# Reading a nanobody's interface with SAD2

The starting design is a nanobody modelled with all three CDR loops against a helical, largely acidic surface of importin beta-like SAD2 isoform X1 from *Ipomoea nil*.

Starting nanobody: QVQLQESGGGLVQAGGSLRLSCAASGNSLSVADLGWYRQAPGKEREFVAAILGSGSTYYADSVKGRFTISRDNAKNTVYLQMNSLKPEDTAVYYCASLVRNYWGQGTQVTVSS

Target, possibly one domain of the protein: MNEVENEDLVSTLETIVDKFGEEMAPYALGLCQNLAAAFWKCINTAEADDPGALAAVGCLRAISTILESVSRLPHLFEQIEPTLFPIMRRMLTSDGQDVYEEVLEIVSYMTFYSPKISMNMWSLWPLMMEALADGAIDYFPNILVPLDNYMSRSTEHDLNYHG

In silico complex, binder last:
């Protein structure tokens, strides 16, 4: 039931994104702030087998959909980052096991589309490396994406592969 | 909207080769990092290979040395060259985005002994 509702939410947002595109920009920060607040409410009231954990997944997936919708406006990522960073920092530990894939997706958007990787975002690198070393085998392909984004930004090979 | 379209599957004798193709279209992030997964009947889908926007490649241990993933950036197409095929490689092969839950419809590879 809740997984079906989360799929419907994400599908609805994708439809809205397709229709409105960059017109989402005036609302993106506020929506992310509201979704982040909802996420924390779910996490802070959730038990191990609580439906609240599924609602938390939905919040994070909705945030990713918003980030995708404003991907052509990289300055917004800098404005949104303070709202998302506490989530990424806490959930990239063992506390975030239930939402790790969704958090990695958000990290991927932040590191791919932001104009540069901030010091706060760089501080997530050790957390991700620790997770990989701890045998995040089930998440191996998912963690590759943000790691590749970080590596591309930190070397001479950070030249634009898109030409 | 992300679209992934596989081709190149078929029937092949053990020891033979096949090349799978995945034509991708969609937003930049979702098509930058692509992978191949496979699923044999009655088994869970498993990771096969990935190629990232940087050009870095990764392989499952079971295919390392036999399979090669590559990309033509101009065509936005990813290839999986499968050599020295074994009957245990028989599966439906799926192209997938590594970022989001976007999957192709799959292409059947059957390796006969």
């Amino acid at each position: 039931m809740n997984e079906v509702e989360n799929e419907d939410l994400v599908s609805t947002l994708e439809t809205i994104v397709d229709k409105f595109g960059e017109e989402m920009a005036p609302y993106a920060l506020g929506l992310c702030q509201n979704l982040a607040a909802a996420f924390w409410k779910c996490i802070n009231t959730a038990e191990a087998d609580d439906p609240g954990a599924l609602a938390a997944v939905g919040c994070l997936r909705a945030i990713s959909t918003i980030l995708e919708s404003v991907s052509r406006l990289p300055h917004l990522f800098e404005q949104i980052e303070p709202t998302l960073f506490p989530i990424m920092r806490r959930m990239l530990t063992s506390d975030g096991q239930d939402v790790y894939e969704e958090v990695l997706e958000i990290v991927s958007y932040m590191t791919f589309y932001s104009p540069k990787i901030s010091m706060n975002m760089w501080s997530l690198w050790p957390l991700m490396m620790e997770a990989l070393a701890d045998g995040a085998i089930d998440y191996f392909p998912n963690i590759l994406v943000p790691l590749d984004n970080y590596m591309s930004r930190s070397t001479e090979h950070d030249l634009n592969y898109h030409g | 909207q992300v679209q992934l379209q596989e081709s190149g599957g078929g029937l092949v004798q053990a020891g033979g080769s096949l090349r799978l193709s995945c034509a991708a279209s969609g937003n930049s992030l979702s098509v930058a990092d692509l992978g191949w997964y496979r699923q044999a009947p009655g088994k869970e889908r498993e990771f096969v290979a990935a190629i990232l926007g940087s050009g870095s490649t990764y392989y499952a241990d079971s295919v390392k040395g036999r399979f090669t993933i590559s990309r033509d950036n101009a065509k936005n197409t990813v290839y999986l060259q499968m050599n020295s095929l074994k009957p245990e490689d028989t599966a439906v092969y799926y192209c997938a985005s590594l970022v989001r839950n976007y999957w192709g419809q799959g292409t059947q590879v059957t390796v006969s002994s």

Numbering runs sequentially along each chain and follows no antibody scheme. In CDR1, Leu29 nestles among target Ser108, Tyr109, Phe112 and Tyr113. CDR2 meets target Leu144 and Asp148, while CDR3 covers target Val145 and extends Arg100 toward several glutamates. Structures and outcomes alike are computed predictions, not measurements.

Each design is made from, and compared with, the best so far, called the parent.

## Serine in place of Leu98, phenylalanine in place of Tyr102

How do these CDR3 replacements fare?

The design is a poorer predicted binder. In the parent, Leu98 rests on target Val145 and Tyr102 grazes target Glu68. The variant cannot be placed reliably, so lost hydrophobic contact is only a plausible cause, and neither replacement can be singled out.

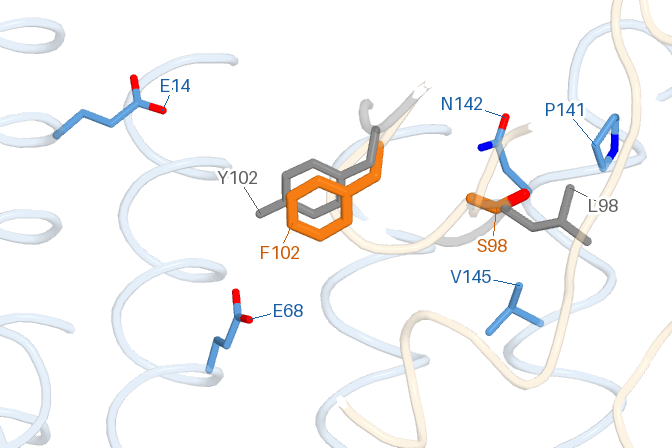
Ser98 and Phe102 near target Glu68 and Val145, with old side chains gray, new ones orange and target residues blue. Dashes in these pictures mark polar contacts in a single prediction; the text goes by what most predictions agree on, which may be fewer bonds.

## Valine in place of Ser28, lysine in place of Asp33

What follows from a branched side chain and a reversed charge in CDR1?

Binding is less likely, by the model. Ser28 lies against target Phe112, and Asp33 touches target Val145 near the acidic Asp148. Lysine might seem to complement that charge, but no dependable pose emerges to show what either replacement does.

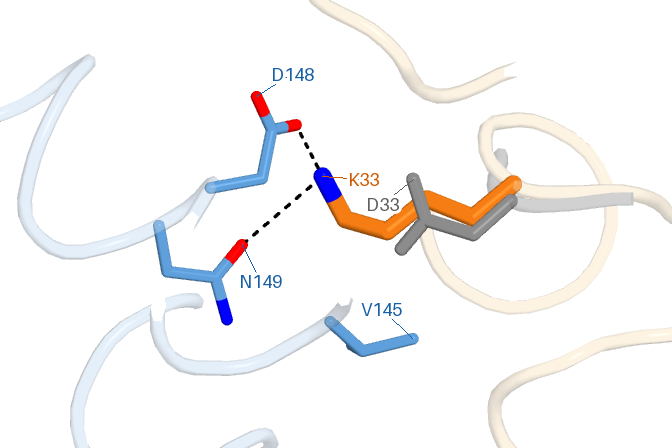
Lysine in place of Asp33, near target Val145, Asp148 and Asn149.

## Tryptophan in place of Val99

What does a large aromatic side chain do in CDR3?

It makes a poorer predicted binder. Val99 sits against target Val145, and tryptophan may be too bulky for that space, although the variant's placement is too uncertain to confirm this.

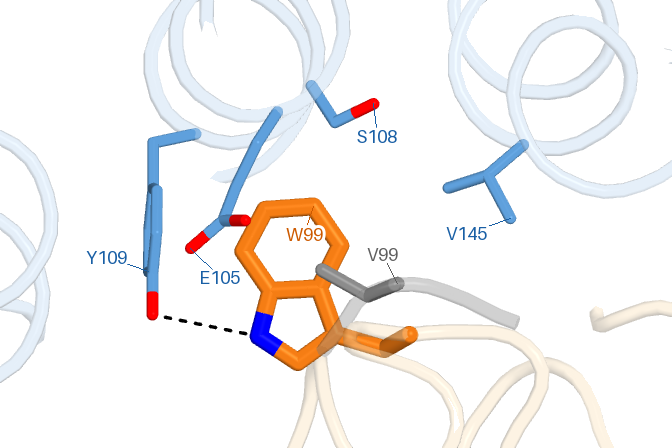
Tryptophan in place of Val99, near target Glu105, Tyr109 and Val145.

## Phenylalanine in place of Tyr58

How does removing a hydroxyl from CDR2 turn out?

The model rates this design less likely to bind. Tyr58 leans on target Leu144, which phenylalanine could in principle also do. With no trustworthy pose, the contacts leave the result unexplained.

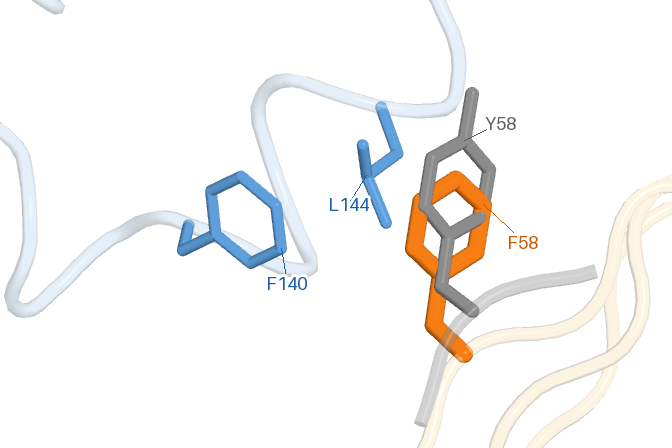
Phenylalanine in place of Tyr58, near target Phe140 and Leu144.

## Proline in place of Ser28, arginine in place of Asn101

What comes of changing CDR1 and CDR3 together?

This is a better predicted binder, and it becomes the parent. Pro28 keeps serine's contact with target Phe112 and may stiffen the loop. Asn101 has no consistent partner, whereas Arg101 forms a salt bridge with target Glu101. Either replacement, or both, could account for the gain.

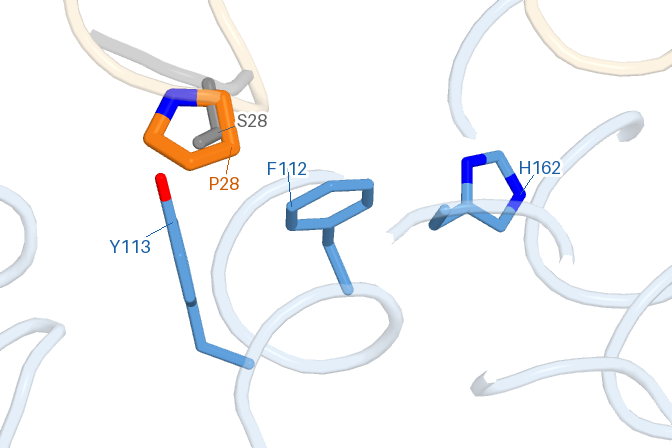
Proline in place of Ser28, near target Phe112 and Tyr113.

## Aspartate in place of Ser54

How does an acid fare at this CDR2 position?

The design is far less likely to bind, by the model. Ser54 hydrogen-bonds to target Asp148 through both backbone and side chain. The variant has no reliable pose, but aspartate probably exchanges the hydroxyl's bond for repulsion between like charges.

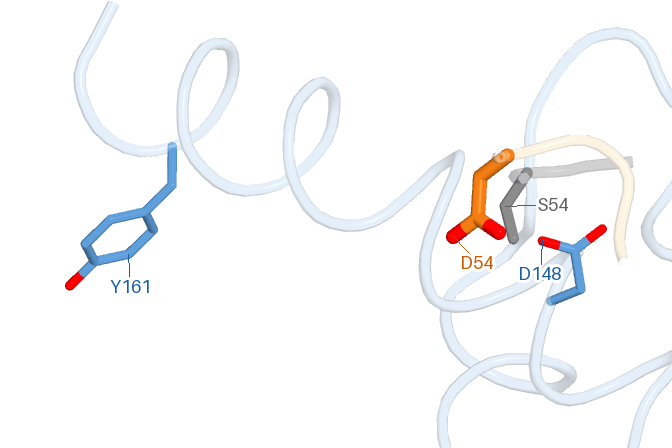
Aspartate in place of Ser54, near target Asp148 and Tyr161.

## Asparagine in place of Asp33

What happens when this CDR1 acid becomes an amide?

The result is a far better predicted binder and the new parent. Asn33 still touches target Val145, but puts no negative charge beside target Asp148. Relief of that repulsion, with little change in shape, is the likely reason. The binder's Gly53 also gains a backbone hydrogen bond to target Asp148 and Val99 meets target Tyr109, while Tyr58 leaves target Phe140.

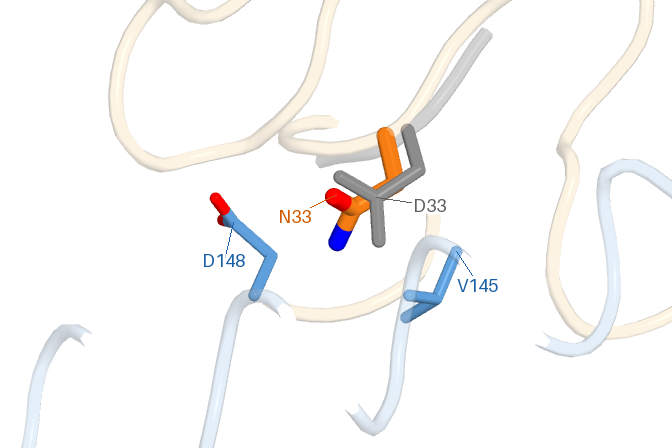
Asparagine in place of Asp33, near target Val145 and Asp148.

## Arginine in place of Leu52

What does a positive charge do in CDR2?

It gives a far poorer predicted binder. Leu52 lies against target Leu144 and Asp148, whereas Arg52 only brushes target Asp95 and Asp98 in a shifted pose. CDR1 loses contacts with target Glu68, Phe112 and Tyr113, suggesting that leucine helps position the whole nanobody.

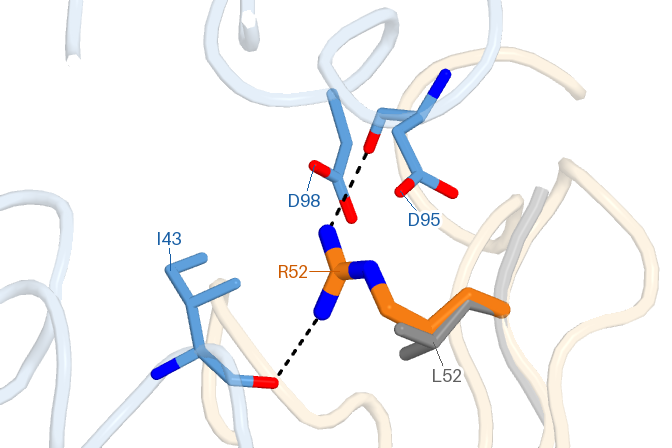
Arginine in place of Leu52, near target Asp95 and Asp98, with the parent laid onto the new pose.

## Tyrosine in place of Asn33, glutamine in place of Leu52

How does this pair across CDR1 and CDR2 compare?

By the model, binding is far less likely. Both positions keep their partners. Tyr33 adds hydrogen bonds to target Asp148 and Asn149, and Gln52 adds one to the backbone of target Leu144. However, Pro28 loses target Phe112 and Leu29 loses target Ser108. The extra bonds apparently do not make up for disturbed packing.

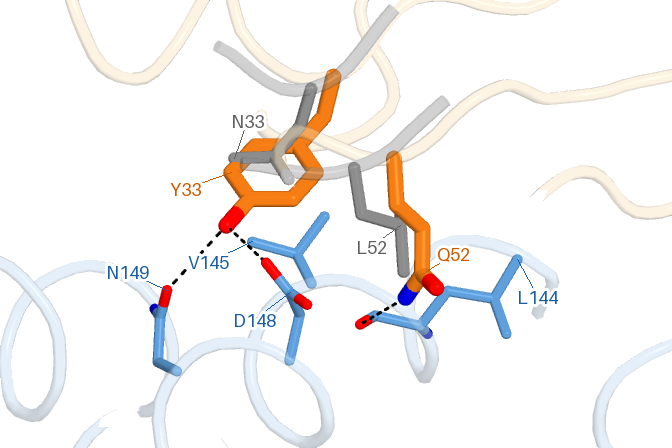
Tyr33 and Gln52 as replacements, near target Leu144, Val145, Asp148 and Asn149.

## Serine in place of Asn33

What is the effect of a smaller neutral side chain here?

The design is a poorer predicted binder. Asn33 rests on target Val145, which serine scarcely reaches. Neutrality alone seems insufficient, and the side chain probably needs to fill the space too.

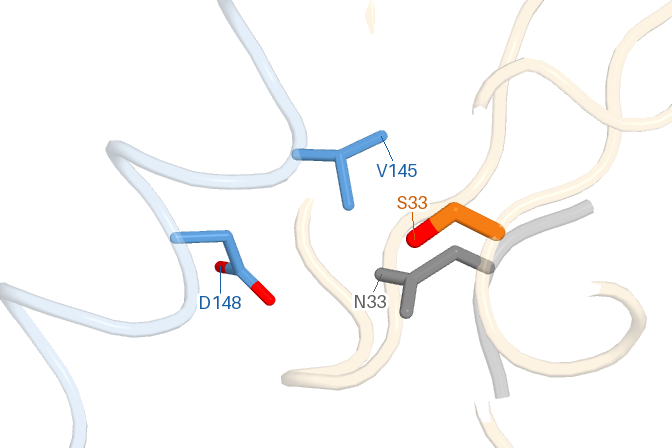
Serine in place of Asn33, near target Val145 and Asp148.

## Glutamate in place of Leu52

What does a negative charge do at this CDR2 site?

The model finds binding far less likely. The nanobody adopts a different pose, with Glu52 forming a salt bridge to target Arg90 near the target's Asp95. Leucine's original site, against hydrophobic Leu144 and acidic Asp148 on the target, presumably suits a carboxylate badly.

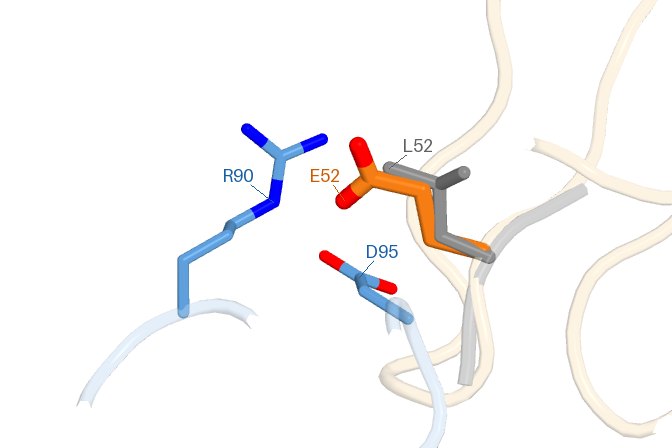
Glutamate in place of Leu52, near target Arg90 and Asp95, with the parent laid onto the new pose.

## Leucine in place of Ser30, glutamine in place of Tyr102

How do these replacements in CDR1 and CDR3 turn out?

They yield a better predicted binder, which becomes the parent. Ser30 has no lasting contact and Leu30 only skims target Glu68 and Tyr109, while Gln102 gives up tyrosine's hydrogen bond to target Glu68.

Elsewhere, the binder's Gln1 gains contacts with target Asp18 and Glu68, and Asn27 moves its hydrogen bond from target Glu68 to Ser71. Val99 loses target Tyr109, and Arg100 loses target Glu14. The benefit may lie in this rearrangement, but cannot be assigned to either replacement.

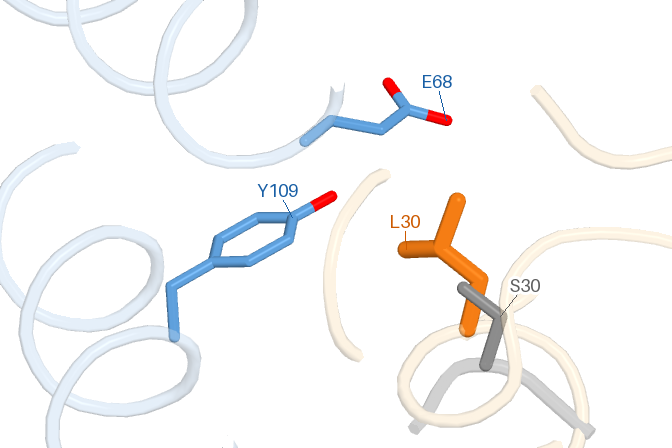
Leucine in place of Ser30, near target Glu68 and Tyr109.

## Glutamine in place of Leu29, tyrosine in place of Ser54

What follows from an amide in CDR1 and a ring in CDR2?

This is a far poorer predicted binder. Gln29 still touches target Phe112 and Tyr113, but lacks leucine's contacts with target Ser108 and Tyr109 and its backbone bond to Tyr113. Tyr54 lies against target Asp148 and Ser152, keeping the backbone bond to Asp148 but losing the side-chain one. Both losses may contribute.

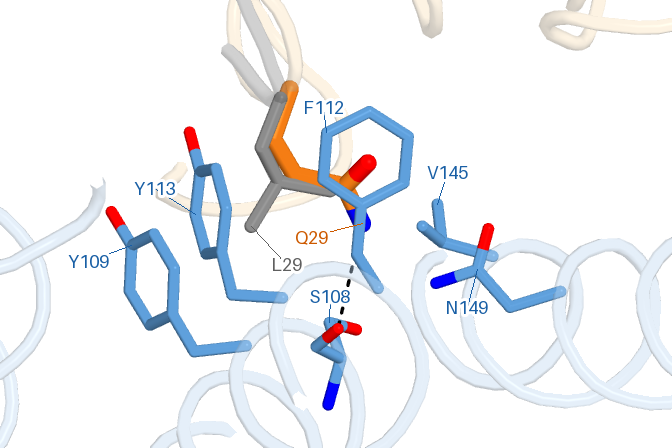
Glutamine in place of Leu29, near target Ser108, Tyr109, Phe112 and Tyr113.

## Isoleucine in place of Leu52, leucine in place of Ser54

How do two aliphatic replacements in CDR2 fare?

The design is less likely to bind, by the model. Ile52 keeps leucine's partners and adds target Val145. Leu54 only grazes target Asp148 and Ser152, and the hydrogen bonds from binder positions 53 and 54 to Asp148 disappear. That loss is a plausible cause, though the replacements are not tested separately.

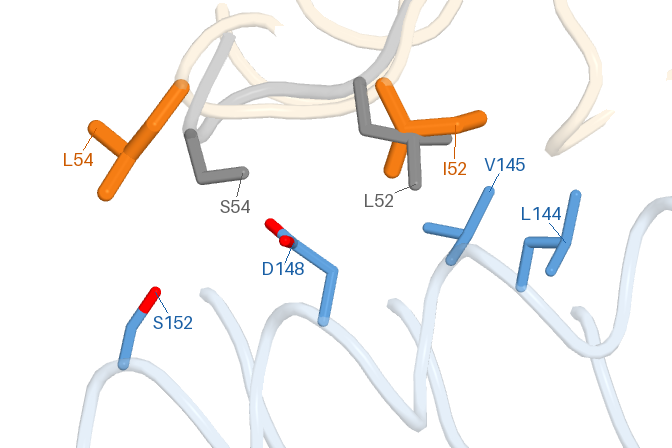
Ile52 and Leu54 as replacements, near target Leu144, Val145, Asp148 and Ser152.

## Isoleucine in place of Leu29, histidine in place of Asn33

What comes of this CDR1 pair?

A far poorer predicted binder results. Ile29 retains leucine's contacts, while His33 stays on target Val145, meets target Asp148 and hydrogen-bonds to target Asn149. The binder's Gln1 no longer rests on target Asp18, but the contacts do not explain so large a drop.

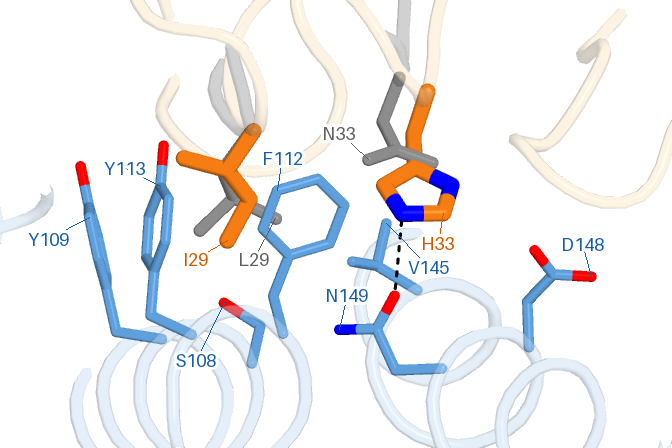
Ile29 and His33 as replacements, near target Tyr109, Phe112, Val145 and Asn149.

## Alanine in place of Leu29, leucine in place of Gly53

What happens with less bulk in CDR1 and more in CDR2?

The model judges binding less likely. Ala29 keeps most of leucine's contacts but loses target Ser108. Leu53 reaches target Phe112 but lacks glycine's backbone bond to target Asp148. The binder's Gln1 also lets go of target Asp18. Any of these losses could matter.

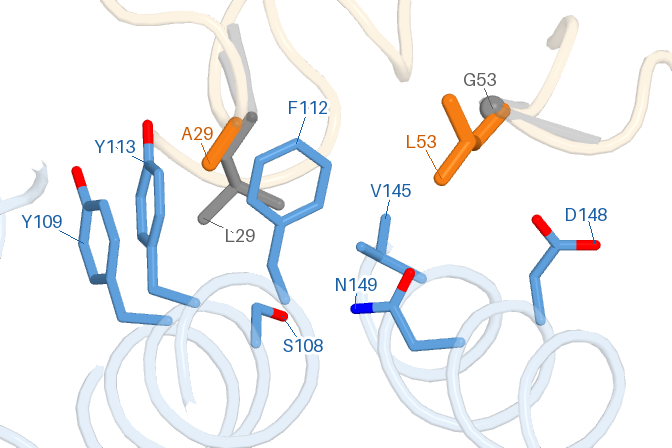
Ala29 and Leu53 as replacements, near target Ser108, Phe112 and Asp148.

## The final design: Pro28, Leu30, Asn33, Arg101 and Gln102

The best design carries these five replacements. It is a far better predicted binder than the start, and its interface is modelled with confidence.

Final sequence: QVQLQESGGGLVQAGGSLRLSCAASGNPLLVANLGWYRQAPGKEREFVAAILGSGSTYYADSVKGRFTISRDNAKNTVYLQMNSLKPEDTAVYYCASLVRRQWGQGTQVTVSS

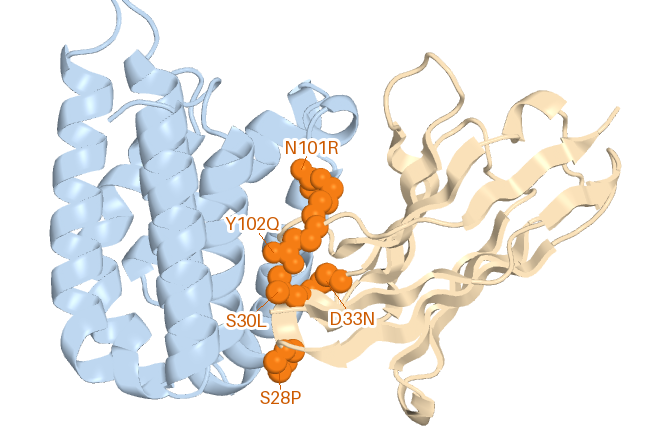
The whole final complex, with the target pale blue, the binder pale orange and the replaced side chains as orange spheres.

## What this target wants

The predictions favor hydrophobic contact at two patches. Binder Leu29, beside Pro28, fits the aromatic cluster of target Tyr109, Phe112 and Tyr113. Binder Leu52, Tyr58, Leu98 and Val99 cover target Leu144 and Val145.

Around target Asp148, they favor compact, neutral binder residues: asparagine at position 33, with Gly53 and Ser54 supplying hydrogen bonds. Positive charge fits in CDR3, where Arg100 and Arg101 pair with target Glu105 and Glu101.

They disfavor acids at binder positions 33 and 54, either charge at 52, serine at 33, phenylalanine at 58 and tryptophan at 99. Designs that replace Leu29 or enlarge position 33 are also poorer predicted binders, though each carries a second replacement. Added hydrogen bonds or salt bridges are no guarantee of better predicted binding when the existing packing is disturbed.